# Redesigning a minibinder against Symbiodiniaceae Pim1

The target was the Pim1 protein from Symbiodiniaceae.

Target sequence: MPVVRDTYNGRTVLEGMLLPQGLEGADMEHVALMEFPDAGSAEAFLHLPEMTDLQKATVEMFETMQLQPRRTWELRWAALKLLARRRLGREPPPQLRSFSKGWNRLLAQQVAQQPAASLAALHFISLGSMDFSRARQAAAEALCEVWRCGGRLQYIASNEREAGCVELLVTRWRSPGQLLRYLRTQALDADVGEDELASAAIEHILICPQPF

Starting binder: NDPFGFDPKKDAAIVLEFLGQAIIKIIKSGDKKLGPVAIKLIQMIIKLIEKVKKVQESGEEFDLDDDDLEFLQIVALVTDGDDDDTDWEPLKKR

This is the structural model for those sequences.
């Protein structure tokens, strides 16, 4: 979008169409992740009449949130340390895993139907607790699995507030097969643990980054 | 303090230990001499060791690019010796 760059000094990090999550009759929805130099520029862009109308009709998961862009090296370093500890045979702290009953299987079916094209994933990590270190560990564990399956980390952002902590990872995948392998590592059987309070919620939003 | 708890000397030492053991494993998996692929892997691991040592010495930000990180995954897979559903096609291309 030229107005994002030319008027507000912003850039589009990722834009594309959401892959259906197995819901019948769901149209593909448009997802855009944009970065601006400051909150004022972001607010000015969001108050355009076109954007106000679009907010009513778009995927609400990202448009109403302002996240702080973060440098990826801290997460990459945490994931690298975790990878090294695992290969040295040293026990990591207890893993936090997404509780994603059936969703990952439905997403895997959608991914398997995609042509041989690159895909993107948004990893939306949230905790109801104030335990920020567990969210960071879950993000590092997710990145280790992303790397193992051939994905690449493109971008991260986080919520400034502690309550309801949100960390966002953006990953890119050269092929659907690689992403499918990753999604299979994140699947949980229906009868695995019922303690949602002890688990980090990692939700995956899959995007076809090509314009249609 | 940093929420990731970054400690350059302690954290880099763990990574360096892993990379050193990876070199040893590659050498031991070779019969009596190393093939060209194994030699190239060791050379690339040595270059990565040098980058991690700079982090350990300086404490500055660790800036591995995506190719370095993808190579680390390949090293971990090769030295793990696992038989899971891992896709080996990227290894053949490198």
């Amino acid at each position: 979008m030229p107005v994002v760059r030319d008027t507000y000094n912003g850039r589009t990090v990722l834009e594309g169409m959401l892959l259906p999550q197995g819901l019948e009759g769901a149209d593909m929805e448009h997802v855009a992740l944009m970065e601006f130099p400051d909150a004022g520029s972001a607010e000015a862009f969001l108050h355009l009449p076109e954007m106000t109308d679009l907010q009513k009709a778009t995927v609400e998961m990202f448009e109403t949130m302002q996240l702080q862009p973060r440098r990826t090296w801290e997460l990459r370093w945490a994931a690298l340390k975790l990878l090294a500890r695992r290969r040295l045979g040293r026990e990591p702290p207890p893993q936090l895993r997404s509780f994603s009953k059936g969703w990952n299987r439905l997403l895997a079916q959608q991914v398997a139907q995609q042509p041989a094209a690159s895909l993107a994933a948004l990893h939306f990590i949230s905790l109801g607790s104030m335990d920020f270190s567990r969210a960071r560990q879950a993000a590092a564990e997710a990145l280790c699995e992303v790397w193992r399956c051939g994905g690449r980390l493109q971008y991260i952002a986080s919520n400034e507030r502690e309550a309801g902590c949100v960390e966002l990872l953006v990953t890119r995948w050269r092929s659907p097969g690689q992403l499918l392998r990753y999604l299979r590592t994140q699947a949980l059987d229906a009868d695995v643990g019922e303690d949602e309070l002890a688990s980090a919620a990692i939700e995956h939003i899959l995007i076809c980054p090509q314009p249609f | 303090n940093d929420p990731f708890g970054f400690d350059p000397k302690k954290d880099a030492a763990i990574v360096l230990e892993f990379l050193g053991q990876a070199i040893i494993k590659i050498i031991k998996s070779g019969d009596k001499k190393l093939g060209p692929v194994a030699i190239k892997l060791i050379q690339m691991i040595i270059k990565l060791i040098e980058k991690v040592k700079k982090v350990q010495e300086s404490g500055e930000e660790f800036d591995l690019d995506d190719d370095d990180l993808e190579f680390l995954q390949i090293v971990a897979l090769v030295t793990d010796g696992d038989d899971d559903d891992t896709d080996w096609e990227p290894l053949k291309k490198r």

The structures and binding effects described here are plausible, but they are computed predictions, not measurements.

1. The first variant was p.Gly5Asn + p.Ile14Val + p.Phe18Lys. The binder's Gly5, in the opening loop, grazed target Lys81, while in helix 1, Ile14 lay against target Ala84 and Arg85, and Phe18 against Ala84 and Arg87. The combination was predicted to impair binding. No reliable pose emerged, perhaps because lysine brought a positive charge near Arg87.

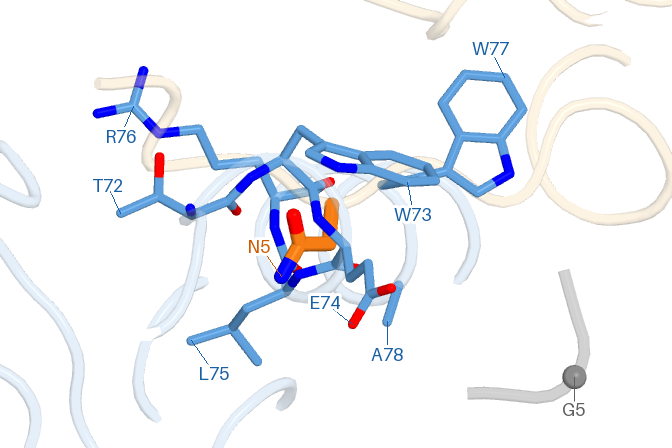
Replacement p.Gly5Asn overlaid on the earlier pose near target Trp73 and Trp77, with the old side chain gray, the new one orange and target residues blue. Dashes in these pictures mark polar contacts in a single prediction; the text counts only contacts that most of the models share.

2. In p.Phe6Ser + p.Glu17Pro + p.Glu70Leu, the original Phe6 rested on target Trp73 and Trp77. Glu17 touched target Leu88 and paired with Arg90, and Glu70, in helix 3, formed salt bridges to target Arg152 and Arg174. Binding was predicted to suffer, and the binder had no dependable placement. Lost aromatic packing, lost charges or a helix-disrupting proline could each have contributed.

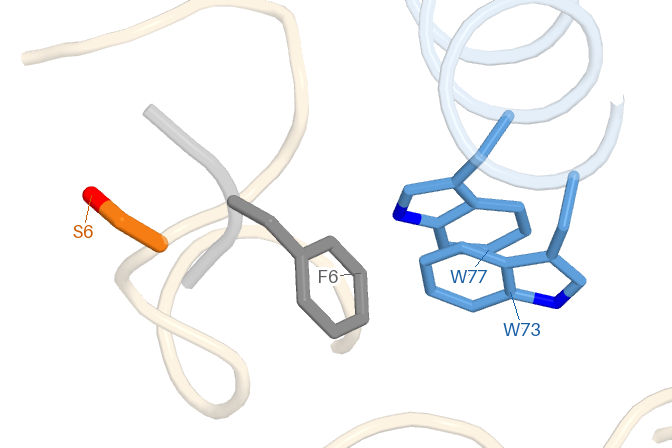
Replacement p.Phe6Ser beside target Trp73 and Trp77.

3. Next came p.Asp11Trp + p.Asp66Ala + p.Glu70Tyr. Asp11, in helix 1, touched target Trp77 and formed a salt bridge with Lys81, while Asp66 and Glu70 both met target Arg152. This variant was predicted to impair binding severely. Its pose was uncertain, but removing acids that faced a basic surface was a likely cause.

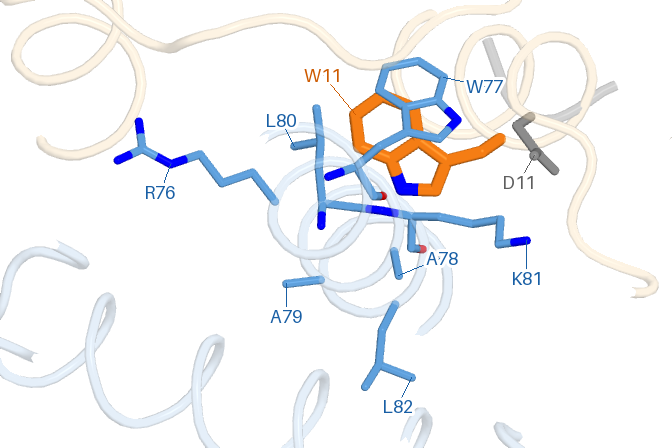
Replacement p.Asp11Trp overlaid on the earlier pose near target Trp77, Leu80 and Lys81.

4. Variant p.Asp2Pro + p.Asp65Pro changed two loop residues that made no lasting contact with the target. The pair was predicted to impair binding and gave no trustworthy pose. Contacts did not explain this, though proline may have restricted the loops' shapes.

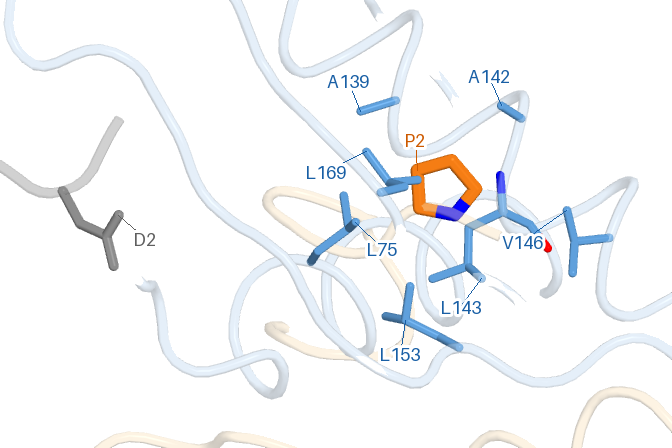
Replacement p.Asp2Pro overlaid on the earlier pose, with target Leu75, Ala139 and Leu143.

5. In p.Gly35Ile + p.Asp80Ser, Gly35 sat in helix 2 without steady target contact, and the loop residue Asp80 only brushed target Arg87. These replacements were predicted to improve binding, and the variant became the working design. Neither new residue held a contact, but the pose shifted. Binder Leu64 gained target Trp77, Leu69 gained Trp73 and Leu77 gained Trp147, while Phe6 and Glu61 left Trp73 and Val55 left Trp77. The benefit was probably indirect, perhaps from a firmer helix without its glycine.

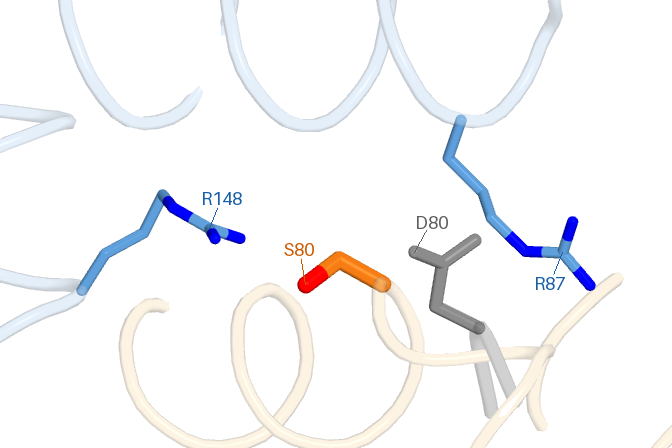
Replacement p.Asp80Ser with target Arg87 and Arg148.

6. Variant p.Ile14Val + p.Glu17Lys + p.Glu70Asp altered the residues that met target Ala84 and Arg85 (Ile14) and Leu88 and Arg90 (Glu17). Glu70 by now had no regular partner. A large loss of binding was predicted, with no convincing pose. The charge reversal opposite Arg90 was the most obvious suspect.

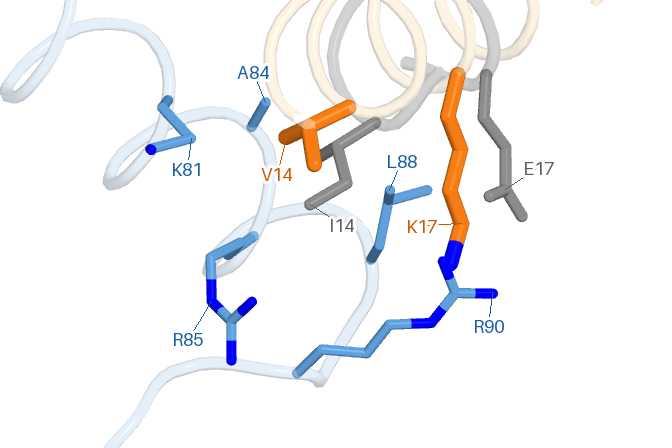
Replacements p.Ile14Val and p.Glu17Lys overlaid on the earlier pose near target Ala84, Arg85, Leu88 and Arg90.

7. Before p.Gln21Val + p.Gln73Leu + p.Thr79Glu, the binder's Gln21 leaned on target Leu88, Gln73 lay on Trp147, and Thr79 skimmed Arg87. Together the changes were predicted to impair binding. Val21 barely reached Arg87 and Leu88, yet Leu73 spread across target Arg76, Ala79, Leu80 and Trp147, and Glu79 formed a salt bridge with Arg87. Looser packing at position 21 may have mattered, but the contacts offered no clear explanation.

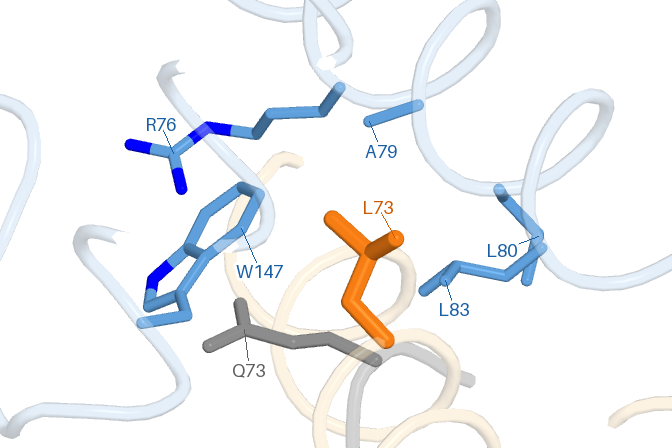
Replacement p.Gln73Leu among target Arg76, Ala79, Leu80 and Trp147.

8. Variant p.Asp11Gln + p.Glu17Arg + p.Asp63His replaced the acids paired with target Lys81 and Arg90, along with a loop aspartate that grazed target Trp73. It was predicted to impair binding greatly. No pose could be trusted, plausibly because both salt bridges were removed and Arg17 would repel Arg90.

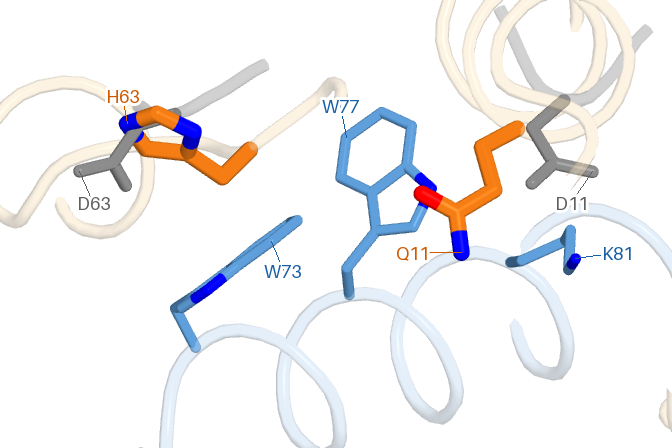
Replacements p.Asp11Gln and p.Asp63His overlaid on the earlier pose near target Trp73, Trp77 and Lys81.

9. With p.Ile14Val + p.Glu17Tyr + p.Leu77Ser, the helix 1 contacts to target Ala84, Arg85, Leu88 and Arg90 were revisited, together with binder Leu77, which nestled against target Trp147 and Arg148. Predicted binding fell sharply, and the placement was unresolved. Tyrosine could not supply a negative charge, and serine probably offered Trp147 too little nonpolar surface.

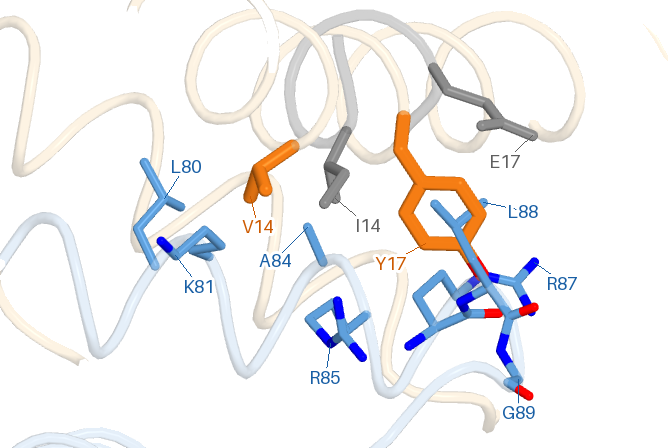
Replacements p.Ile14Val and p.Glu17Tyr overlaid on the earlier pose near target Ala84, Arg85 and Leu88.

10. Variant p.Phe18Val + p.Leu69Phe + p.Ala76Val exchanged nonpolar residues. Phe18 had touched target Ala84 and Arg87, while in helix 3, Leu69 had touched Trp73 and Arg76, and Ala76 had touched Leu83. The set was predicted to improve binding greatly and became the working design. Val18 added target Leu88, Phe69 added Trp77 and Leu80, and Val76 added Ala84 and Arg87. In the opening loop, Pro3 gained target Ala78 and Leu82, and Phe4 gained Ala140. The new shapes probably fitted the target helix more closely, though no replacement could be credited alone.

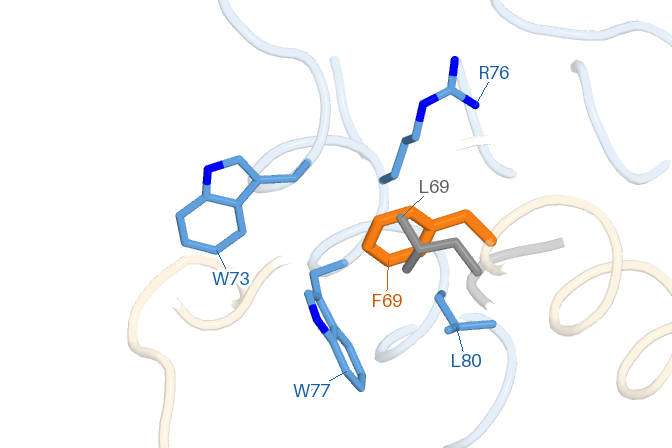
Replacement p.Leu69Phe among target Trp73, Arg76, Trp77 and Leu80.

11. In p.Phe69Lys + p.Gln73Met + p.Ser80Val, the outgoing Phe69 covered target Trp73, Arg76, Trp77 and Leu80, Gln73 touched Trp147, and Ser80 brushed Arg87. The prediction was a large impairment of binding. Met73 and Val80 kept their predecessors' contacts, whereas Lys69 lost Trp77 and Leu80 despite gaining a hydrogen bond to the Trp73 backbone. A flexible, positive chain beside Arg76 was likely a poor substitute for the ring.

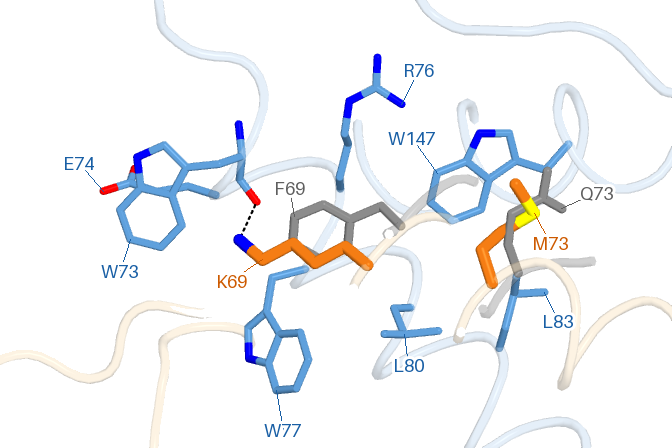
Replacements p.Phe69Lys and p.Gln73Met with target Trp73, Arg76, Trp77, Leu80 and Trp147.

12. Variant p.Ile14Val + p.Phe69Leu trimmed the side chain on target Ala84 and Arg85 and restored leucine at the patch around target Trp77 and Leu80. It was predicted to impair binding substantially. Val14 kept its partners, but Leu69 fell short of Leu80. That suggested the ring's reach mattered, although Val14, present only in variants that fared worse, could have shared the blame.

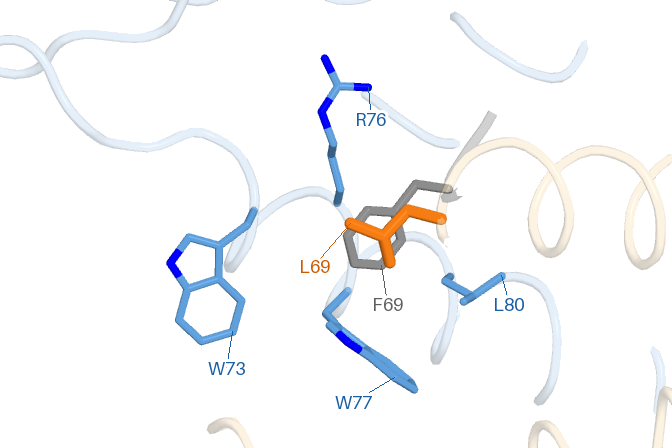
Replacement p.Phe69Leu beside target Trp73, Arg76, Trp77 and Leu80.

13. Variant p.Phe4Trp + p.Phe6Leu + p.Gln73Ala followed. Phe4 had lain among target Glu74, Leu75, Ala78, Arg136 and Ala140, Phe6 against Trp73, Glu74, Trp77 and Lys81, and Gln73 on Trp147. Predicted binding was essentially unchanged, so the working design stayed. Trp4 lost Ala140 but hydrogen-bonded to Glu74, Leu6 retained Glu74 and Trp77, and Ala73 still touched Trp147. These positions may have been tolerant, or gains and losses may have cancelled.

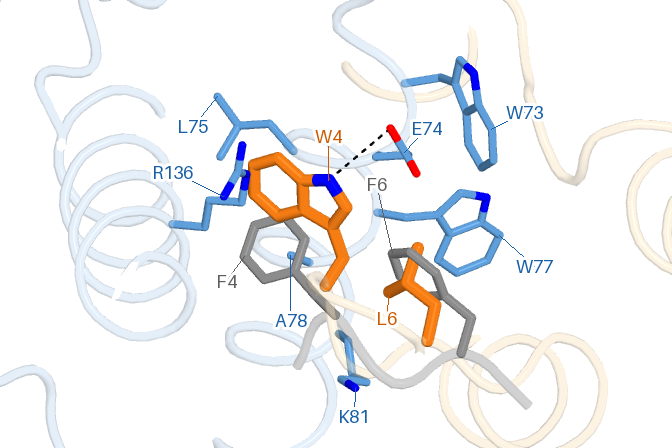
Replacements p.Phe4Trp and p.Phe6Leu with target Glu74, Leu75, Trp77, Ala78 and Arg136.

14. In p.Val15Phe + p.Leu48Thr, both original residues pressed on target Trp77, Val15 from helix 1 and Leu48 from helix 2, and Val15 also touched Leu80. Binding was predicted to be much weaker. Phe15 extended to target Lys81 and Ala84, while Thr48 lost contact. The ring may have crowded the interface as threonine left part of Trp77 uncovered.

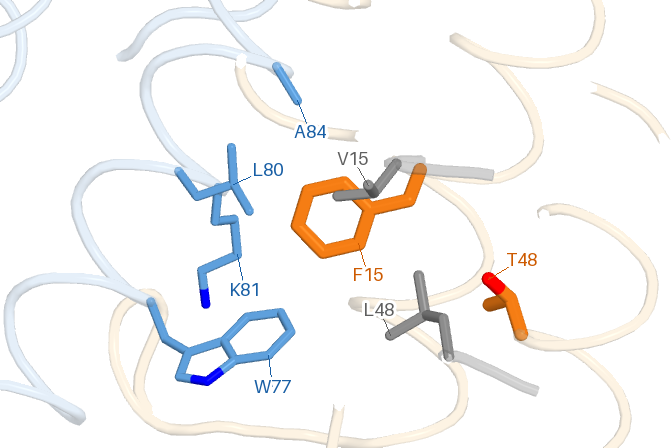
Replacements p.Val15Phe and p.Leu48Thr near target Trp77, Leu80, Lys81 and Ala84.

15. Variant p.Asp2Gln + p.Phe62Tyr + p.Ser80Gly changed only loop residues. Asp2 grazed target Lys81 and Ser133, Ser80 grazed Arg87, and Phe62 lay on Trp73 and Trp77, with a backbone hydrogen bond to Trp77. This was predicted to impair binding. Gln2 had no steady partner, Gly80 still skimmed Arg87, and Tyr62 kept only its packing on Trp77, perhaps because its hydroxyl fitted poorly. Binder Pro3 also lost contacts, but it had done so in the neutral variant 13 too.

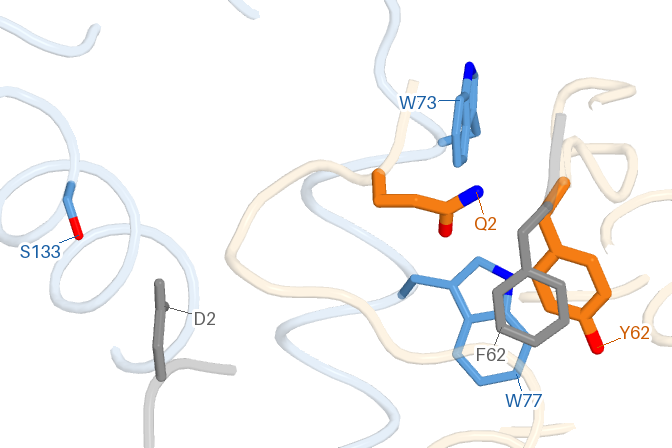
Replacements p.Phe62Tyr and p.Asp2Gln with target Trp73, Trp77 and Ser133.

The best design overall was variant 10, carrying p.Phe18Val + p.Gly35Ile + p.Leu69Phe + p.Ala76Val + p.Asp80Ser. It was predicted to bind far better than the starting design, with a confidently modelled interface.

Final binder: NDPFGFDPKKDAAIVLEVLGQAIIKIIKSGDKKLIPVAIKLIQMIIKLIEKVKKVQESGEEFDLDDDDFEFLQIVVLVTSGDDDDTDWEPLKKR

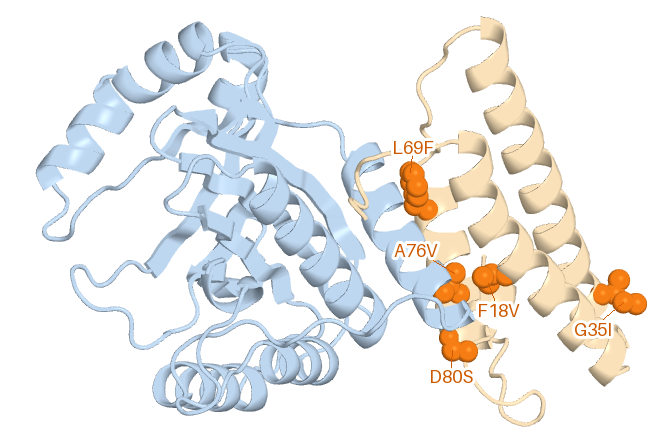
The whole final complex, with the target pale blue, the binder pale orange and side chains that differ from the start as orange spheres.

The predictions favored close nonpolar packing along the target helix from Trp73 to Leu88. On the binder, that meant phenylalanine at 69 reaching target Trp77 and Leu80, with Phe6, Val15, Leu48, Phe62 and Leu64 also gathered around Trp77. Further along, Ile14 and compact valines at 18 and 76 met target Ala84 and its neighbors. Binder Phe4 and Leu77 extended the interface to target Arg136 and Trp147, respectively.

Around this core, the predictions favored acids facing the target's basic residues: binder Asp11 with Lys81, Glu17 with Arg90, Glu61 and Asp63 with Arg71, and Asp66 and Glu70 with Arg76. They disfavored variants that removed the acids at 11 or 17, put positive charges at 17, 18 or 69, shortened Ile14, enlarged Val15, introduced prolines, or swapped interface leucines for small polar residues. Because replacements always came in groups, each single-position preference remained an inference.